Substitutions in a nanobody against a PilZ domain-containing protein

The target is a PilZ domain-containing protein: MNRLRFLRSPSPAPRPRRFAYPVPWRVDRSAAPHLRLVNDGREPLSGVTVSVAGGSRLRVSGPSSVQPGEAVRASVSGRHPERDTVLVVRWFPPDGREYLWQISL

The starting nanobody, numbered sequentially like the target: QVQLQESGGGLVQAGGSLRLSCAVSGITFSKAAMYWYRQAPGKQRELVAIIFSDGSTFYADSAKGRFTISRDNTKNTVYLQMDNLKPEDTAVYYCNAVYENIFYWGQGTQVTVSS

All structures and binding changes here were computed with a structure prediction model, and none was measured.

The first mutant was Phe52Arg, in the binder's CDR2, where the phenylalanine had rested against target Gln102. Swapped into the starting design, it did not appreciably alter predicted binding, so that design remained the current lead. The arginine only grazed target Val86 and Gln102, and the nanobody shifted. Binder Tyr35 lost its packing and hydrogen bond with target Leu100, while binder Tyr37 took over both and released the backbone of target Glu98. Binder Phe58 also reached target Ala53. These gains and losses may have roughly cancelled.

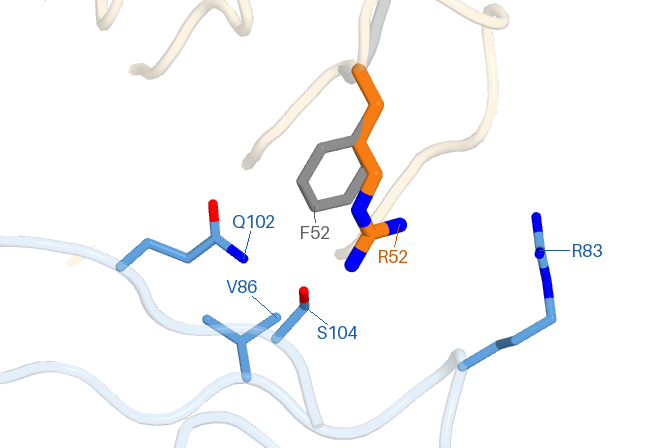
Phe52Arg near target Arg83, Val86, Gln102 and Ser104, with the old binder laid onto the new pose (old side chain gray, new one orange, target residues blue). Throughout, dashed lines are the polar contacts of just the one model drawn; a bond that most other predictions lack is treated as absent in the text.

Next came Phe103Ile in CDR3. The phenylalanine had packed against target Tyr21, Val23, Trp91 and Tyr99, and its backbone had hydrogen-bonded to that of Tyr21. The mutant's predicted affinity decreased, and the model could not place it with confidence. Isoleucine is hydrophobic too, but it is shorter and branches next to the backbone, so it probably could not fill this largely aromatic pocket.

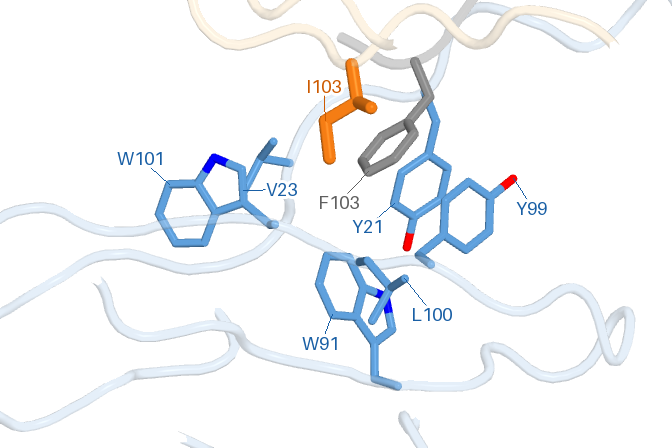
Phe103Ile among target Tyr21, Val23, Trp91 and Tyr99.

Phe52Leu replaced the binder ring lying against target Gln102 with a smaller aliphatic group. Modelling suggested poorer binding, with no dependable docking arrangement. Since arginine had been tolerated here, the loss of the ring alone could not explain the drop, and the cause remained unclear.

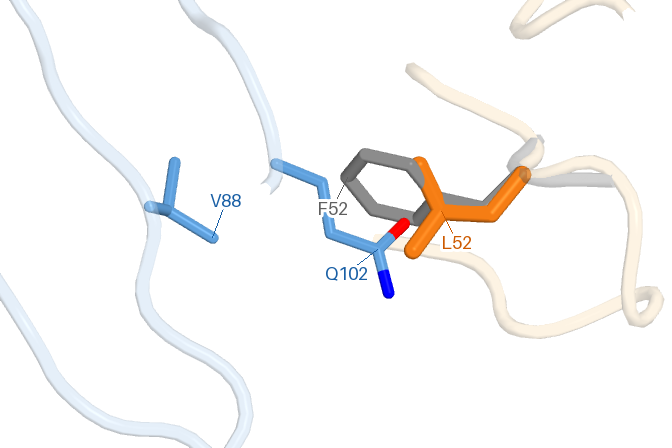
Phe52Leu near target Val88 and Gln102, laid onto the earlier design's pose.

Ile102Leu changed a binder CDR3 residue that had packed on target Ala20 and Pro22. The result was predicted to be a looser binder than the current lead, and its position on the target was uncertain. The two side chains are isomers, so shape was the likely issue. Isoleucine's branching favors an extended backbone, which may have helped its neighbors pair with the target strand.

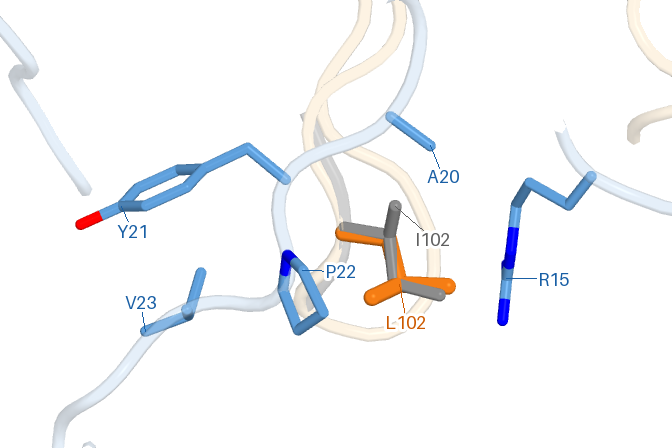
Ile102Leu beside target Ala20, Tyr21 and Pro22, laid onto the earlier design's pose.

Phe58Ile removed a CDR2 ring that had packed on target Leu100. Placed in the current lead, it left predicted binding about where it was and was not kept. The isoleucine made only glancing contact with Leu100, which suggested that the ring contributed little in this pose.

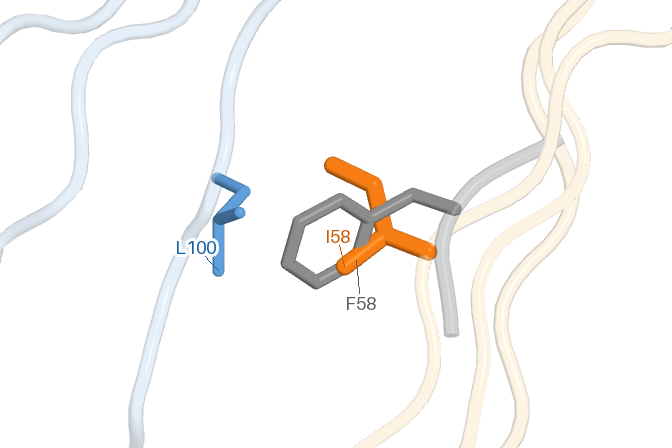
Phe58Ile next to target Leu100.

Asn101Arg, Ile102Thr and Phe103Asp were then made together in CDR3. Binder Asn101 had packed on target Val23 and shared a backbone hydrogen bond with it, Ile102 had covered target Ala20 and Pro22, and Phe103 had filled the aromatic pocket. This combination impaired predicted binding and yielded no reliable complex. Burying an aspartate among hydrophobic residues would be costly, although its effect could not be separated from the other two.

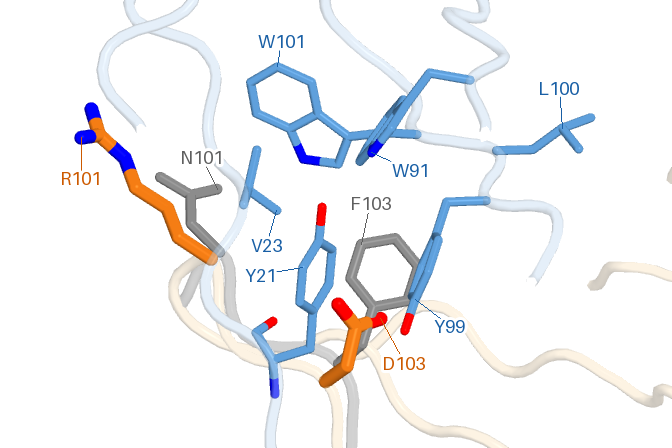
Phe103Asp and Asn101Arg near target Tyr21, Val23, Trp91 and Tyr99, laid onto the earlier design's pose.

Phe103Gly removed the binder side chain that had sat among target Tyr21, Val23, Trp91 and Tyr99. Computed affinity fell, and no clear binding mode emerged. Glycine can still form a backbone hydrogen bond, but it would leave the pocket empty and make the loop more flexible.

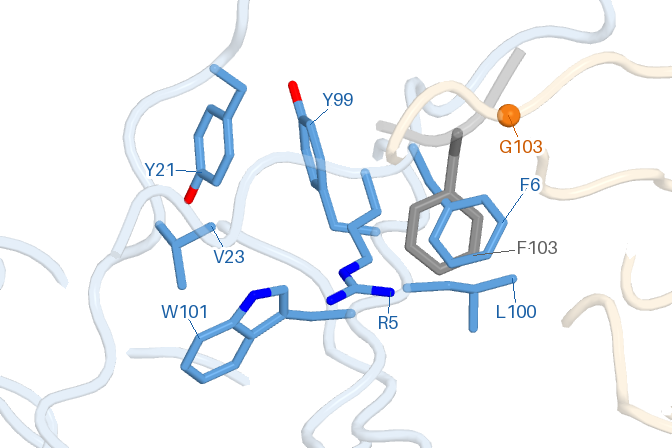
Phe103Gly with target Tyr21, Val23, Tyr99 and Trp101.

In CDR1, Tyr35Lys replaced a residue that had packed on target Leu100 and hydrogen-bonded to its backbone. The calculation pointed to poorer binding, without a trustworthy pose. The Phe52Arg mutant had lost those same contacts at no clear cost, so the trouble may have been the charge placed beside a hydrophobic surface, or the loss of the ring's support within the nanobody.

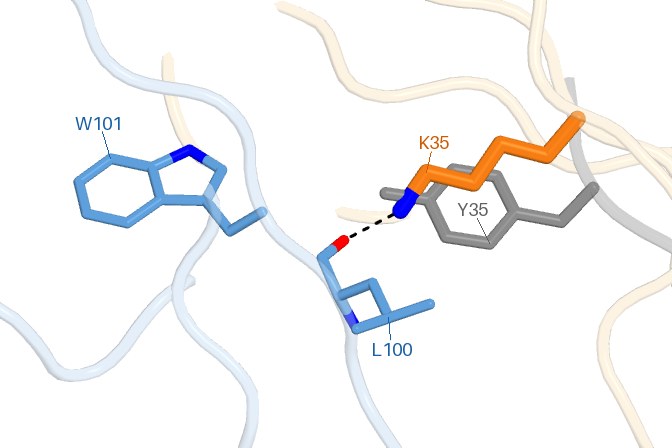
Tyr35Lys near target Leu100 and Trp101.

Phe103Thr put a small polar residue where the binder's ring had contacted target Tyr21, Val23, Trp91 and Tyr99. This mutant was expected to bind more loosely than the current lead, and it could not be docked convincingly. Together with isoleucine and glycine, it suggested that the pocket needed a nonpolar side chain with more reach.

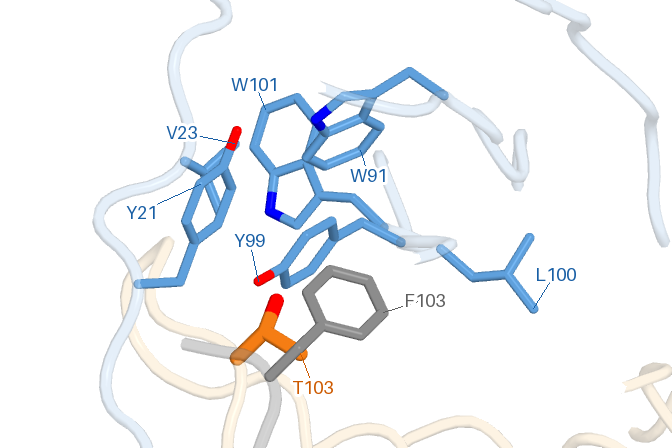
Phe103Thr among target Tyr21, Val23, Trp91 and Tyr99.

The next mutant combined Phe52Arg, Val98Thr and Phe103Met. Binder Phe52 had lain against target Gln102, Val98 in CDR3 had just brushed target Trp101, and Phe103 had occupied the aromatic pocket. Together they shifted predicted binding strongly for the better, and this mutant became the current lead with all three carried forward.

Binder Met103 kept the backbone bond and all of the phenylalanine's packing partners, and it added target Trp101. Methionine is long, flexible and well suited to aromatic neighbors, so it plausibly fitted where shorter residues had not. Binder Thr98 still only brushed Trp101, and Arg52 sat near the like charge of target Arg83. The pose moved, with binder Phe58 gaining target Ala53 and binder Asn101 making another hydrogen bond to the backbone of target Val23. Binder Tyr35 let go of target Leu100, and Tyr37 lost its bond to target Glu98. Phe52Arg alone had been neutral, but no single substitution could be credited with the gain.

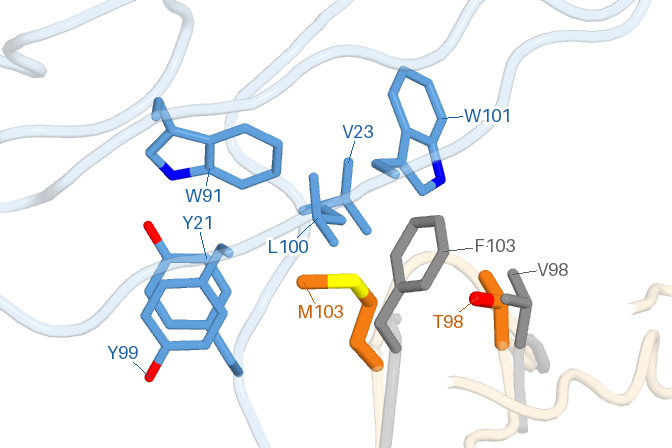
Phe103Met and Val98Thr near target Tyr21, Val23, Trp91, Tyr99 and Trp101, with the old binder laid onto the new pose.

Phe58Tyr, Ile102Tyr and Tyr104Phe followed. In the new lead, binder Phe58 had packed on target Ala53 and Val86, while Ile102 and Tyr104 in CDR3 had both touched target Ala20. Swapping in these three weakened predicted binding. Yet Tyr58 kept its packing and added hydrogen bonds to the backbone of target Ala53 and Gly54, Tyr102 spread over target Ala20, Tyr21 and Pro22, and Phe104 stayed on Ala20. Binder Trp105, however, lost its backbone bond to target Phe19, and that disruption of the strand pairing may have outweighed the added contacts.

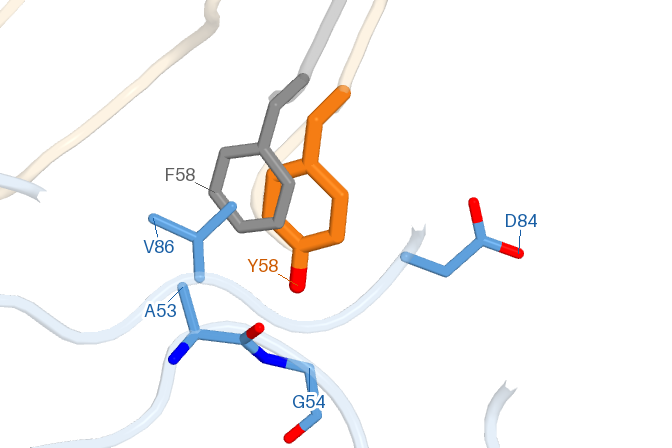
Phe58Tyr near target Ala53, Gly54, Asp84 and Val86.

Arg52Ile removed the binder's positive charge near target Arg83. Predicted affinity dropped sharply, and the model found no convincing placement. Relieving a repulsion might have been expected to help, so the contacts did not explain this. Like the earlier leucine result, it hinted that short aliphatic side chains suited position 52 poorly.

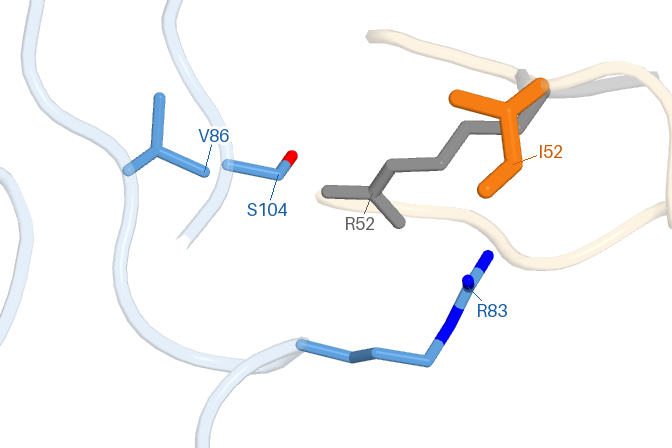
Arg52Ile near target Arg83, Val86 and Ser104, laid onto the earlier design's pose.

Arg52Phe, Ser53Asn and Met103Pro came as a set. Binder Arg52 had been near target Arg83, Ser53 in CDR2 had made no lasting contact, and Met103 had filled the pocket while bonding to the backbone of target Tyr21. Modelling indicated much poorer binding and left the pose unresolved. Proline was the main suspect, though it was not tested alone, because it lacks both the backbone NH used in strand pairing and methionine's reach.

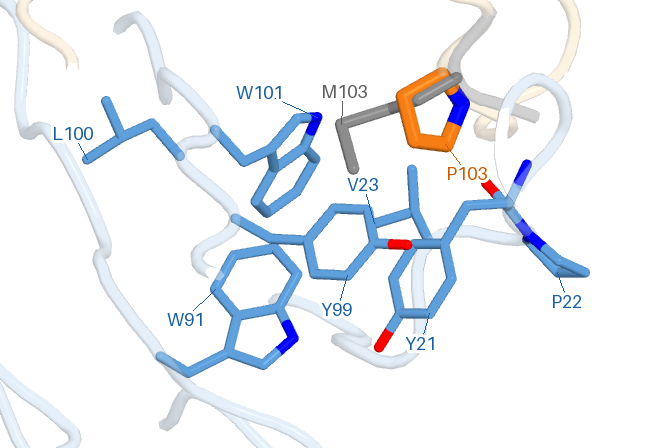
Met103Pro among target Tyr21, Val23, Trp91, Tyr99 and Trp101, laid onto the earlier design's pose.

Phe58Gly, Ile102Leu and Tyr104Arg altered the binder residue covering target Ala53 and Val86 and the two resting on target Ala20. The resulting nanobody was predicted to bind far more loosely than the current lead, with no well-defined complex. Ile102Leu had already been unfavorable in the starting design. Losing the side chain at 58 and putting a charge over Ala20 may have added to the damage.

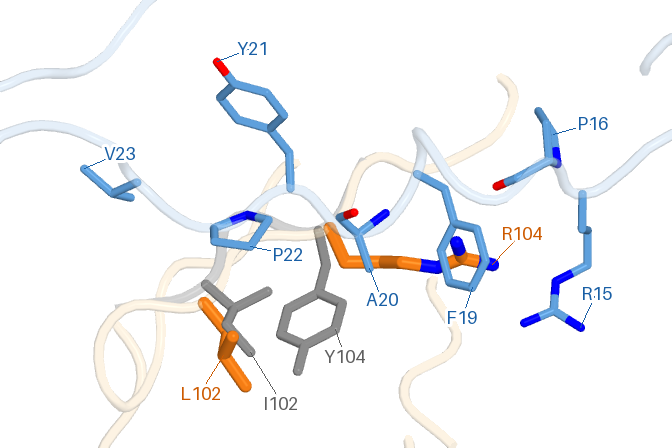
Tyr104Arg and Ile102Leu near target Phe19, Ala20, Tyr21 and Pro22, laid onto the earlier design's pose.

Another mutant joined Arg52Phe and Met103Pro with Asp54Asn. Binder Asp54 in CDR2 had no consistent target partner, whereas Arg52 had neighbored target Arg83 and Met103 had sat in the pocket. The trio moved computed binding steeply downward, and the docking was again unreliable. Getting this result with either Ser53Asn or Asp54Asn pointed toward the two shared substitutions, most plausibly the proline.

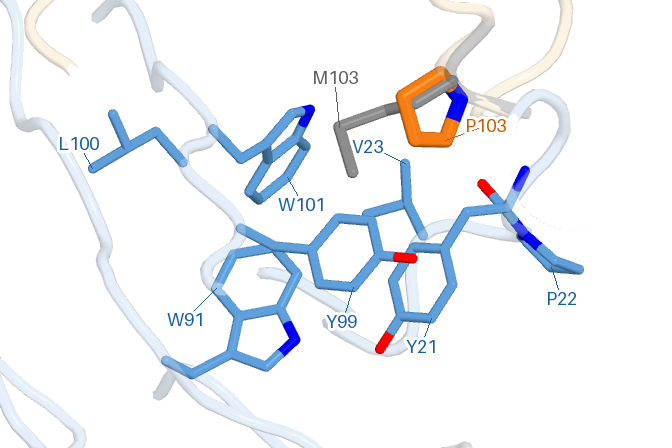
Met103Pro with target Tyr21, Val23, Trp91, Tyr99 and Trp101, laid onto the earlier design's pose.

Arg52Lys, Asp54Glu and Ser56Asn were all in CDR2. Of the old residues, Arg52 had been close to target Arg83, and the other two had not steadily touched the target. Introducing them left predicted binding essentially unchanged, and the current lead stayed. Binder Lys52 skimmed target Ser104, Glu54 and Asn56 remained out of contact, and Phe58 picked up target Asp84. The substitutions preserved charge and polarity at the rim of the interface, which probably explained the tolerance.

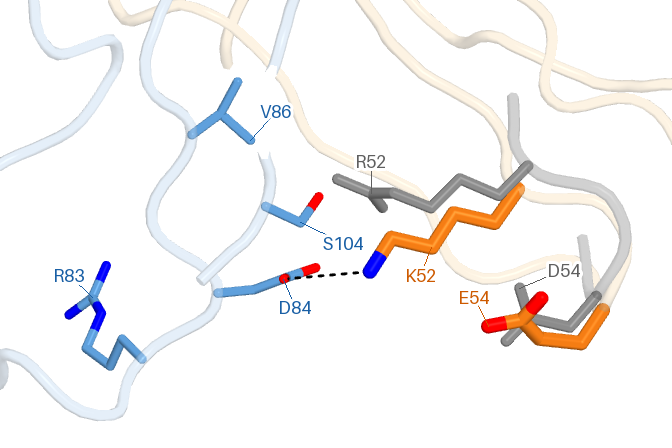
Arg52Lys and Asp54Glu near target Arg83, Asp84, Val86 and Ser104.

Phe58Met replaced the binder ring that had packed on target Ala53 and Val86. Predicted affinity increased, and this mutant became the current lead. Met58 kept Val86 and traded Ala53 for target Asp84, while binder Thr98 now hydrogen-bonded to target Trp101. The flexible side chain may have let the nanobody settle enough to form that bond, which a valine at 98 could not have made with its side chain.

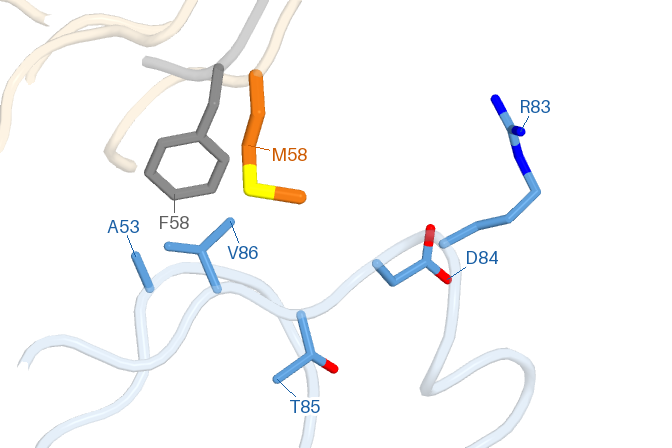
Phe58Met near target Ala53, Asp84 and Val86.

Arg52Trp, Met58Leu and Tyr104Val were tested together. Binder Arg52 had lightly touched target Val86 and Ser104, Met58 had packed on target Asp84 and Val86, and Tyr104 had covered target Phe19 and Ala20. The prediction was for much weaker binding, and no pose was well supported. Added bulk at 52, shorter reach at 58 and the missing ring at 104 could each have contributed.

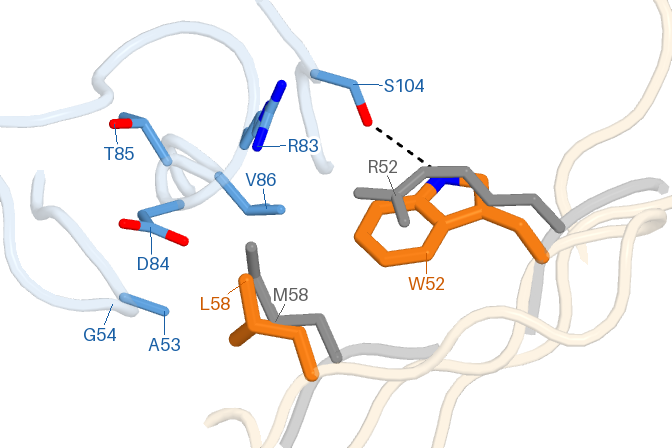
Met58Leu and Arg52Trp near target Arg83, Asp84, Val86 and Ser104, laid onto the earlier design's pose.

Ile50Phe enlarged a CDR2 residue that had packed on target Val86. This nanobody was computed to be a much looser binder than the current lead. Phe50 still packed on Val86, but the hydrogen bond from binder Thr98 to target Trp101 disappeared. The larger ring may have nudged the two surfaces out of register.

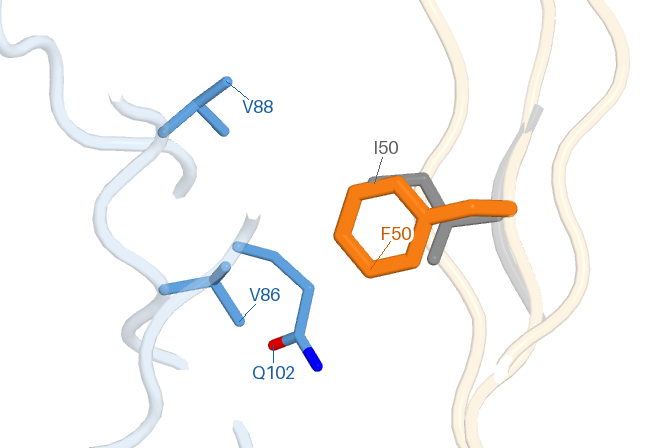
Ile50Phe near target Val86, Val88 and Gln102, with the old binder laid onto the new pose.

The best design overall carried Phe52Arg, Phe58Met, Val98Thr and Phe103Met. It was predicted to bind far better than the starting nanobody, although its modelled interface was only moderately confident.

Its sequence was: QVQLQESGGGLVQAGGSLRLSCAVSGITFSKAAMYWYRQAPGKQRELVAIIRSDGSTMYADSAKGRFTISRDNTKNTVYLQMDNLKPEDTAVYYCNATYENIMYWGQGTQVTVSS

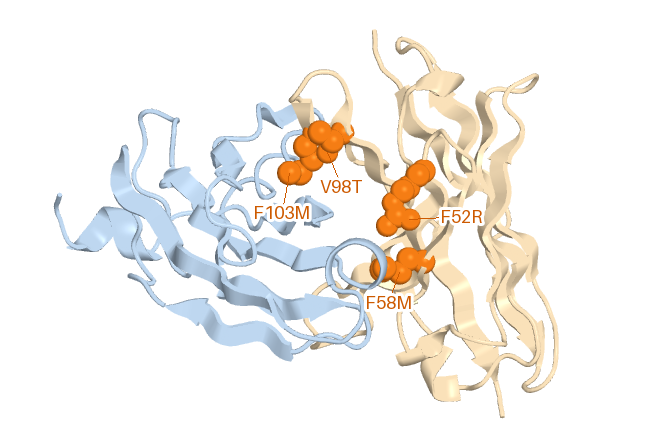
The final complex, with the target in pale blue, the binder in pale orange and the side chains that differ from the start as orange spheres.

Against this target, the predictions favored a CDR3 that paired like a strand, with binder Asn101, Met103 and Trp105 making backbone bonds to target Val23, Tyr21 and Phe19. Position 103 needed a long nonpolar side chain, methionine in the best design, to reach target Val23, Trp91, Tyr99 and Trp101. Isoleucine at 102 and tyrosine at 104 covered target Ala20, and threonine at 98 supplied a hydrogen bond to target Trp101.

On the adjoining surface, the predictions favored isoleucine at 50 and methionine at 58 over target Val86, with arginine or lysine at 52. Binder Tyr35, Tyr37 and Asn96 met target Gln102, while Tyr37, Arg45 and Trp105 packed on target Leu100. The models argued against short or beta-branched residues at 103, leucine at 102, leucine or isoleucine at 52, lysine at 35 and phenylalanine at 50. Proline or aspartate at 103 also looked unfavorable, though both appeared only alongside other substitutions.